# Designing a minibinder against a Pseudonocardia DUF3223 protein

Target, a DUF3223 domain-containing protein from Pseudonocardia: MSAMAKYQLGSHTYSSKSAVQAEFRGILNGAAVDVPLSASDAGMIELLLRDGYHPEGAEKIGPGIADVVVRFNAYGTRGFWLRRVDGTEVDFSYLVALNGAPSIEHGVRLALREEINDQIVGFFDTQAADLAGGRVVCELCVIVVGGNGVQVDHAAPTFIELASRFADFVGGWDAIGVECVGPTGRRLADRDHARVWWEFHRQTARLRLVHTRCNLSRSRAAHA

Starting binder, 64 residues: MSEEEKEEVKEILDIMLSLDSLVFEDANDIYHRFRGSDEGKTALGIMEHLDPIKWELEKLKASL

This is the structural model for those sequences.
């Protein structure tokens, strides 16, 4: 089990991101709608906007915050609203402020998966007859895999291990440029790096079919 | 509830929490890439709904 990172917000230290999220969730859910927060709670909101990771934190503060209220947003959930000293009002998401933009590593891993998707699809295609014939056994639970609820998985080495080895080879996650492909896709900016990654994965990856349920159950520690 | 039944429910809750986190992470990425667009607003709405769901799932798991 990996160590949980502490979370800093101004002079406050929290044992984890979950702990700091729980505090702001408590403020949000404990407030009466349209009733100004206490000075203490409003101070925490302003601290979050100044010292957190909201890309528009300064703009949200604007000329200064007179008070903070809780309202229902357009999605039917509770949200913080800033009432500014000039009479304007704006909402913000405390979740955005606490989480910020995804890490560089996260973005690189998404691009790396996109680059080798053809290998994943190709592997699945090679397994199709055996899958249909009931001859594929999930390595995680040792029960036959049916046509539904199956996915391609990296055995040892895992995808994370392969991605980390590639990143080390290139000089670290920060050395790997990523560019957008359409609205949701990503690829490596350096096409020589993409070719090297594709070939490394082709030579080294061990792919298998597993139950989606089994895969999700074992991966919960990676998401905590 | 038997201890076996409790463990089965905890496993299901872990799967639900994993899926919640995966969708939240993707929504956060979309929000930051497409701030101000309809796609970004939808992603923010998804994040806003997933947070209370995660909280309730965590509370339920802790009660077992």
């Amino acid at each position: 089990m990996s160590a949980m990172a502490k979370y800093q917000l101004g002079s406050h230290t929290y044992s984890s991101k979950s702990a700091v999220q729980a505090e702001f969730r408590g403020i949000l859910n404990g407030a009466a709608v349209d009733v100004p927060l206490s000075a203490s709670d409003a101070g925490m909101i302003e601290l979050l906007l100044r010292d957190g990771y909201h890309p528009e934190g300064a703009e949200k503060i604007g000329p200064g915050i007179a008070d903070v209220v809780v309202r229902f947003n357009a999605y039917g959930t509770r949200g913080f609203w800033l009432r500014r000293v000039d009479g304007t009002e704006v909402d913000f998401s405390y979740l955005v402020a606490l989480n910020g933009a995804p890490s560089i590593e996260h973005g690189v891993r998404l691009a790396l998966r996109e680059e080798i998707n053809d290998q994943i699809v190709g592997f699945f295609d090679t397994q199709a007859a055996d899958l249909a014939g009931g001859r594929v056994v999930c390595e995680l639970c040792v029960i036959v895999v049916g046509g539904n609820g199956v996915q391609v998985d990296h055995a040892a080495p895992t995808f994370i291990e392969l991605a980390s080895r590639f990143a080390d080879f290139v000089g670290g996650w920060d050395a790997i440029g990523v560019e957008c492909v359409g609205p949701t896709g990503r690829r490596l900016a350096d096409r020589d790096h993409a070719r090297v990654w594709w070939e490394f994965h082709r030579q080294t990856a061990r792919l298998r079919l597993v139950h989606t349920r089994c895969n999700l159950s074992r991966s919960r520690a990676a998401h905590a | 509830m038997s201890e076996e039944e409790k463990e089965e429910v905890k496993e299901i809750l872990d799967i639900m929490l994993s899926l919640d986190s995966l969708v939240f992470e993707d929504a956060n990425d979309i929000y930051h890439r497409f701030r101000g667009s309809d796609e970004g607003k939808t992603a923010l709405g998804i994040m806003e709904h997933l947070d209370p769901i995660k909280w309730e799932l965590e509370k339920l798991k802790a009660s077992l």

The binder sets two helices against the target. Helix 1 runs past target R213, L216 and S217 to the G100–P102 loop and R186. Helix 2 meets target R25, Y75, T77 and S93–L95. All structures and outcomes here are computed, not measured.

## 1. D29->N

Binder D29 rests against target P102 and forms a salt bridge with R186. Predicted binding is reduced. The mutant has no reliable docked position. Asparagine keeps the size but drops the charge, so pairing with R186 probably matters.

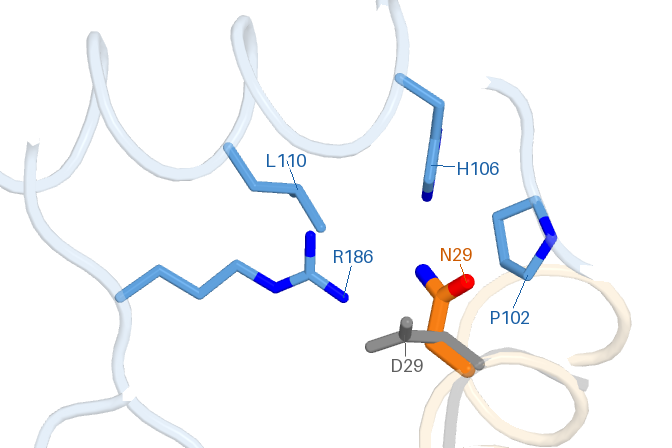
D29->N overlaid on the earlier pose near target P102 and R186, with the old side chain gray, the new orange and target residues blue. Only one of the repeated predictions is pictured each time, with dashes for its possible hydrogen bonds; the text goes by what most predictions agree on, which may be fewer bonds.

## 2. N28->I

Binder N28 hydrogen-bonds to the backbone of target G100. The mutant ranks lower, and its placement is uncertain. Isoleucine's hydrocarbon side chain cannot make that bond, a likely cause.

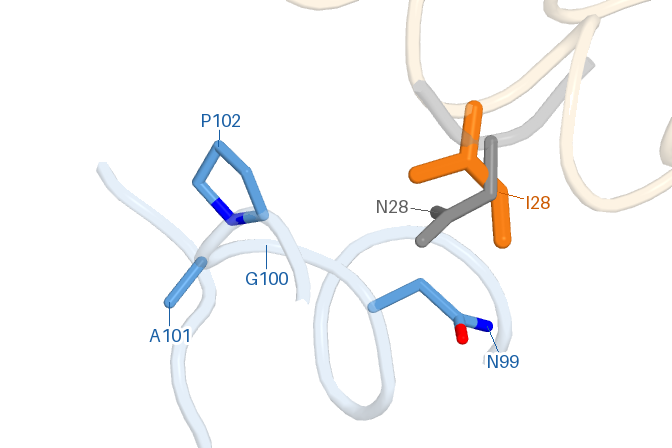
N28->I beside target N99–P102.

## 3. D14->Y, L19->M, H32->W, D51->W

Binder D14 has no lasting contact, L19 touches target L216, and H32 lies against target P55 and G100–P102, bonding to A101's backbone. Binder D51 engages target R25, Y94 and L95. The result is a large predicted loss, with no dependable pose. Removing the D51–R25 salt bridge may contribute, but no change is isolated.

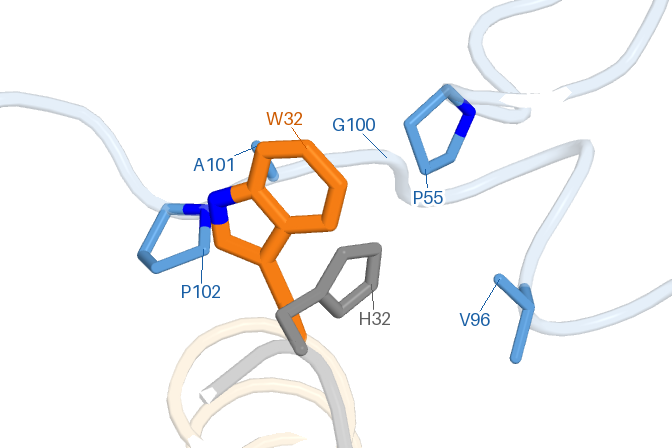
H32->W near target P55 and G100–P102.

## 4. P52->N

Binder P52, in helix 2, makes no steady contact. Predicted binding is improved, and this becomes the best design so far. The asparagine only grazes target N29 and T77, while binder H32 and E48 lose hydrogen bonds to target A101 and S93. Contacts do not explain the gain; replacing proline, which lacks a backbone NH, may favor the helix.

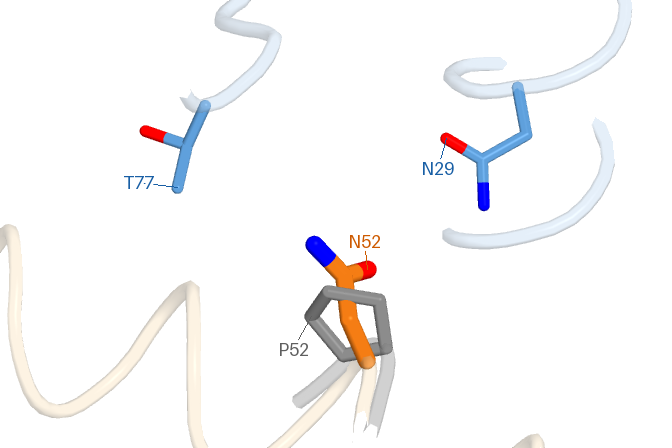
P52->N near target N29 and T77.

## 5. I15->F, L22->M, R33->K

Binder I15 touches target R213, and L22 has no regular partner. Binder R33 bonds to the backbone of target T184 and G185, beside the like-charged R186. The mutant comes out behind in the prediction. F15 adds target T212 and L216, and M22 reaches L216, but K33 loses the backbone bonds while staying near R186. Extra packing evidently does not ensure a gain.

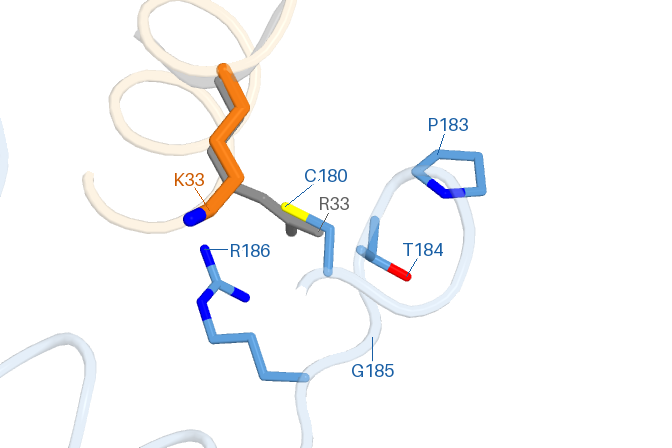
R33->K beside target P183–R186.

## 6. R33->S

This change alone removes the binder arginine that bonds to target T184 and G185 and presses against R186. Predicted binding is about unchanged, and the change is not kept. Serine hydrogen-bonds to R186; that bond and relief from repulsion may offset the lost contacts.

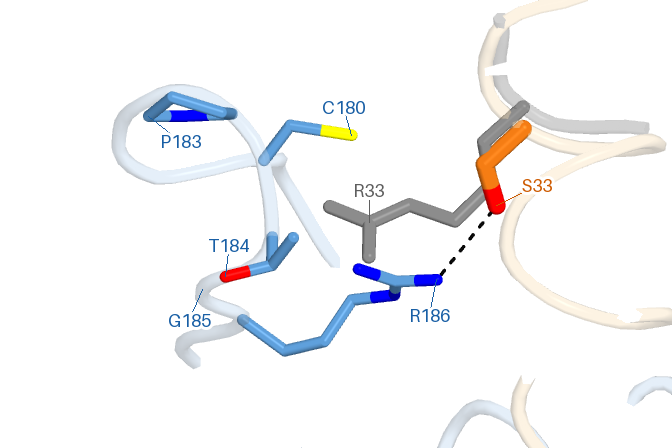
R33->S beside target P183–R186.

## 7. E11->T, D26->L, M47->E

Binder E11 brushes target R213 and S217, D26 has no steady partner, and M47 lightly touches target L95 and V96. The combination is predicted to be deleterious. The new side chains make little or no contact. Elsewhere, binder L17 and S18 gain target R220 and L216, while F24, N28 and D29 lose contacts along target N99–P102. A shift away from that stretch may be the cost.

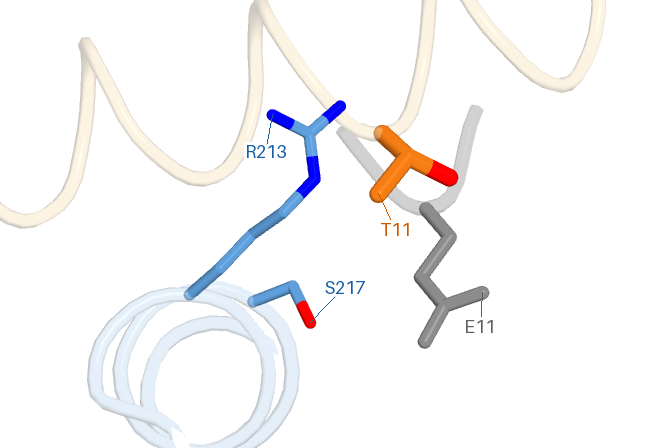
E11->T near target R213 and S217.

## 8. I15->Q, S18->D, D29->S, H32->W

Binder I15 and S18 touch target R213 and R220 respectively, D29 pairs with target R186, and H32 covers target P55 and G100–P102. This mutant ranks lower. Q15 bonds to target S217, D18 pairs with R220, and W32 keeps its packing and bonds to G100's backbone. S29, however, loses the R186 salt bridge, a plausible cause given mutant 1.

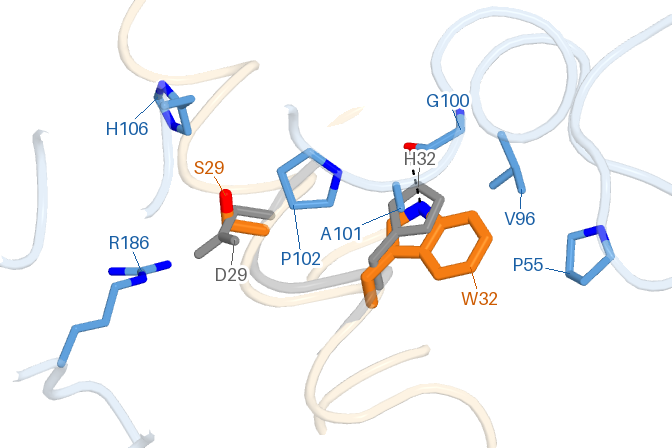
H32->W and D29->S near target P55, G100–P102 and R186.

## 9. R33->K, M47->D, E48->K

Binder R33 bonds to target T184 and G185, M47 grazes target L95 and V96, and E48 lies against target T77 and L95. Predicted binding is sharply reduced, and no convincing complex emerges. Placing new charges beside hydrophobic L95 may be costly, though the changes cannot be separated.

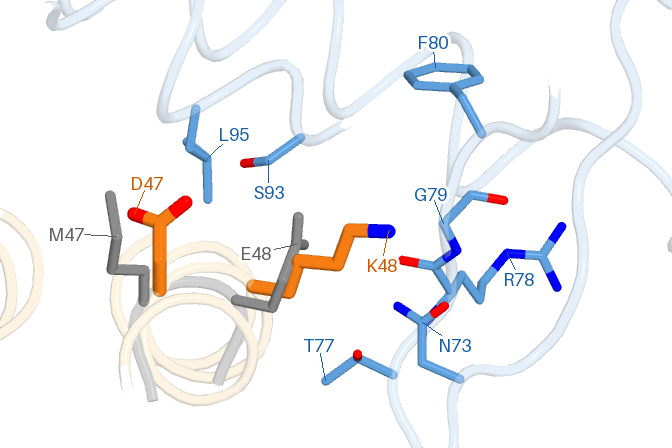
E48->K and M47->D overlaid on the earlier pose near target T77, S93 and L95.

## 10. I15->A, F24->S, L44->A

Binder I15 contacts target R213, F24 contacts target L95 and N99, and L44 contacts target S93. The mutant comes out ahead in the prediction, and all three changes are carried forward. A15 nestles against target R213, L216 and S217, whereas S24 and A44 contribute little contact. Binder I12, D14 and S18 gain contacts on that same target helix, although L19 loses L216. Alanine may let the helices approach more closely, but the credit belongs to the set.

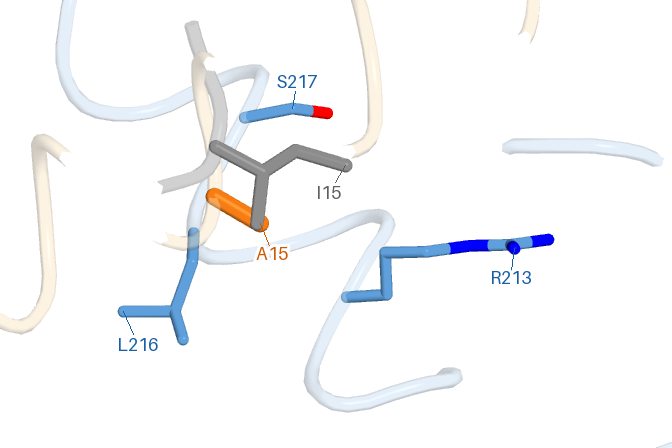
I15->A against target R213, L216 and S217.

## 11. L22->E, D29->Q, R33->Q

Binder L22 skims target L216, D29 pairs with target R186, and R33 now bonds to target P183's backbone. A large predicted loss follows. E22 finds no partner, Q29 retains only target P102, and Q33 hydrogen-bonds to R186. That neutral bond apparently does not replace the salt bridge.

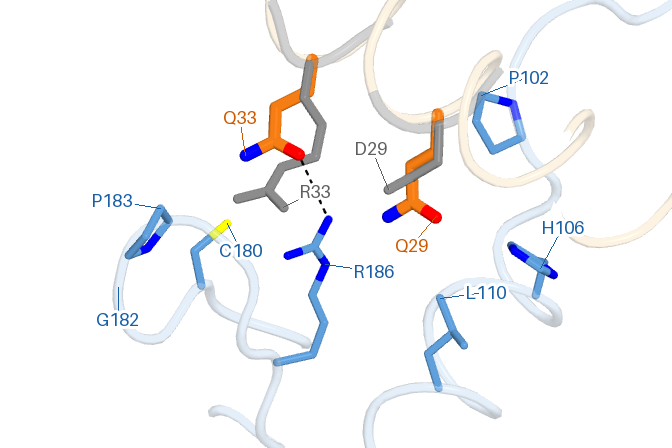
R33->Q and D29->Q near target P102, P183 and R186.

## 12. D14->N

Binder D14 now touches target S217 and forms a salt bridge with R220. The change is predicted to be roughly neutral and is not kept. N14 retains only S217, while binder R35 gains a salt bridge with target E56. The R220 pairing seems dispensable, or else compensated.

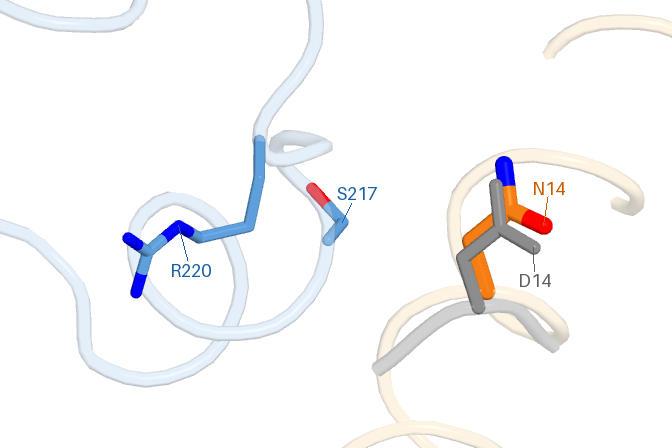
D14->N near target S217 and R220.

## 13. D51->N

Binder D51 pairs with target R25, hydrogen-bonds to Q21 and Y94, and touches L95. The mutant ranks far lower and lacks a trustworthy pose. Asparagine is similar in shape and can still hydrogen-bond, so the negative charge facing R25 is probably what counts.

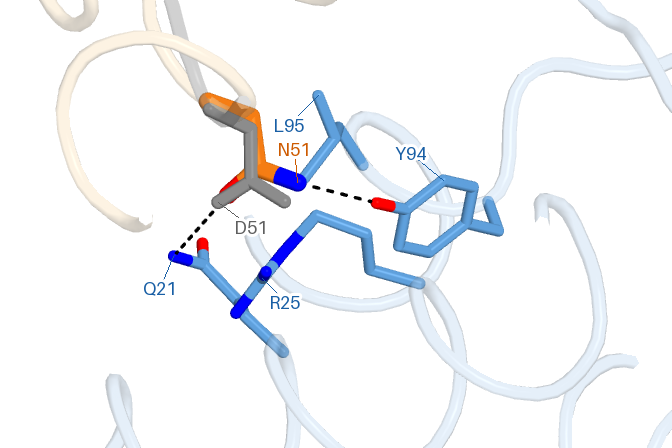
D51->N among target Q21, R25, Y94 and L95.

## 14. S18->D

Binder S18 sits against target L216 and bonds to its backbone. Predicted binding is reduced. D18 touches target R220 instead; binder D14 and A15 lose target S217 and R213, while E25 and D26 reach target H106. Aspartate lacks serine's hydroxyl donor and may nudge helix 1 out of place.

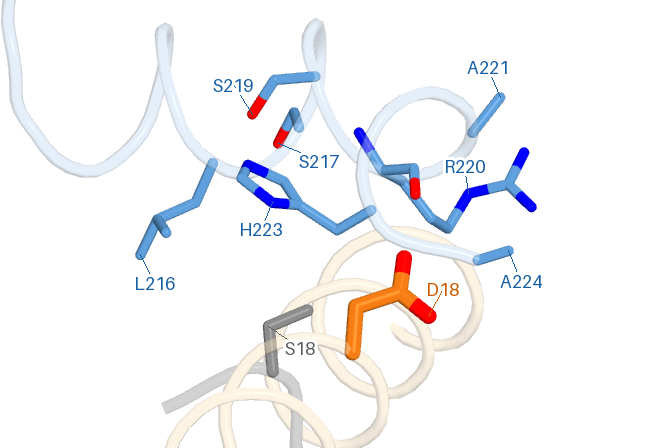
S18->D near target L216, S217 and R220.

## 15. I12->E, A15->Y, N28->F, H49->N

Binder I12 touches target R213, and A15 fits against R213, L216 and S217. Binder N28 and H49 bond to the backbone of target G100 and Y75 respectively. The mutant falls far behind in the prediction, with no settled placement. Crowding at 15 and losing the G100 bond are both plausible causes.

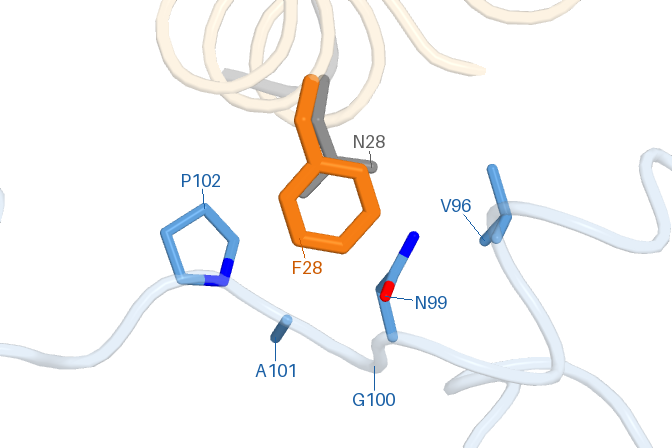
N28->F near target V96 and N99–P102.

## 16. L17->M, E25->K, Y31->D

Binder L17 leans on target R220, E25 grazes target H106, and Y31 covers target V96. Together the changes are predicted to be strongly deleterious, leaving the pose uncertain. Trading an aromatic ring for a charge beside hydrophobic V96 is one suspect, untested alone.

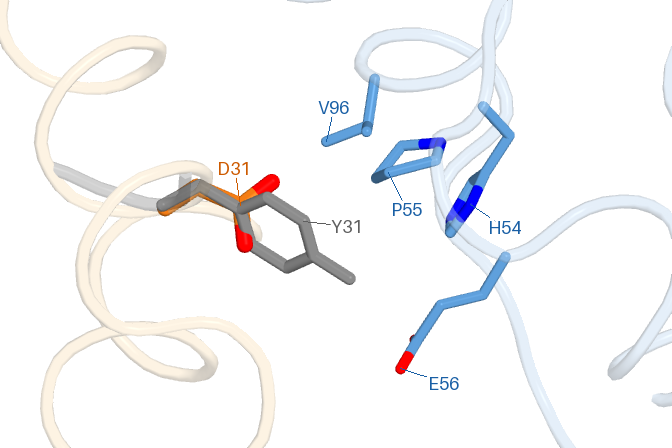
Y31->D overlaid on the earlier pose near target H54–E56 and V96.

## 17. S24->F, F34->W, E48->H, N52->D

Binder S24 has no steady partner, F34 touches target P183, E48 touches target T77 and L95, and N52 brushes target N29 and T77. The outcome is a predicted gain, and all four changes are kept. F24 recovers target L95 and N99, and W34 adds a bond to P183's backbone. H48 lies along target T77 and S93–L95, bonding to S93. D52 joins binder D51 in pairing with target R25, though D51 loses its bonds to Q21 and Y94. Better packing and charge pairing may both contribute.

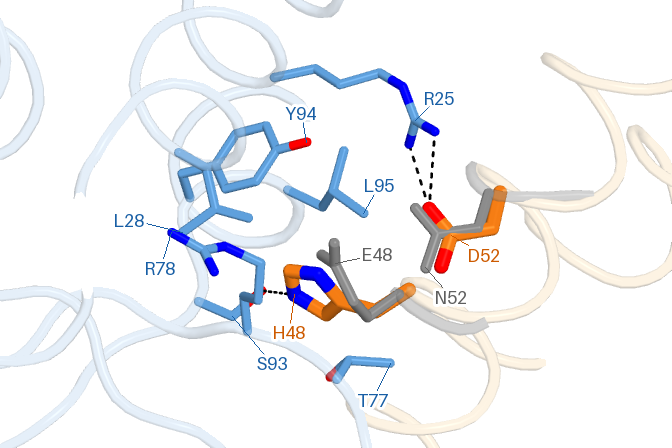
E48->H and N52->D near target R25, T77 and S93–L95.

## The final design

Mutant 17 is the best overall, ranking far above the start with a confidently predicted interface. Its net changes are I15->A, F34->W, L44->A, E48->H and P52->D.

Final sequence: MSEEEKEEVKEILDAMLSLDSLVFEDANDIYHRWRGSDEGKTAAGIMHHLDDIKWELEKLKASL

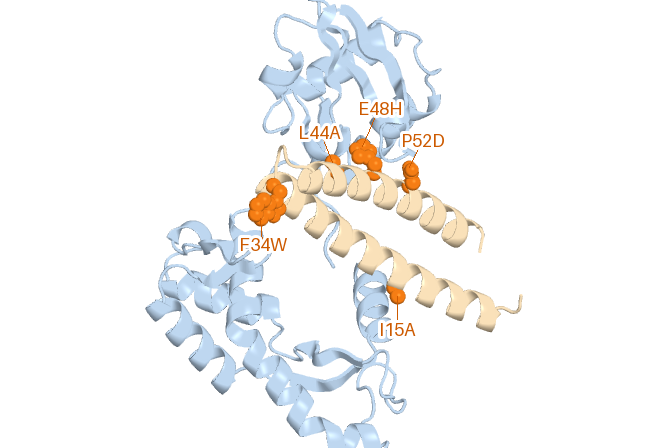
The final complex, with the target pale blue, the binder pale orange and side chains differing from the start as orange spheres.

## What this target wants from a binder

The predictions favor aspartates at binder 51 and 29, facing target R25 and R186; even asparagine is a predicted loss at either. They also favor binder N28 and S18, which bond to the backbone of target G100 and L216, and a residue other than proline at 52. Not every charge is needed: binder D14->N and R33->S are about neutral.

Support from grouped changes is less certain. It favors small alanine at binder 15 against the target's R213–S217 stretch, tryptophan at 34 on target P183, histidine at 48 by target S93, and another aspartate at 52 by R25. Binder Y31, H32 and H49 supply further ring packing, while gains in the prediction occur both with and without F24.

Avoid neutralizing binder 29 or 51, putting hydrophobic residues at 28, or placing aspartate at 18. More tentatively, avoid bulk at 15 and acids at 31 or 47, beside target L95 and V96.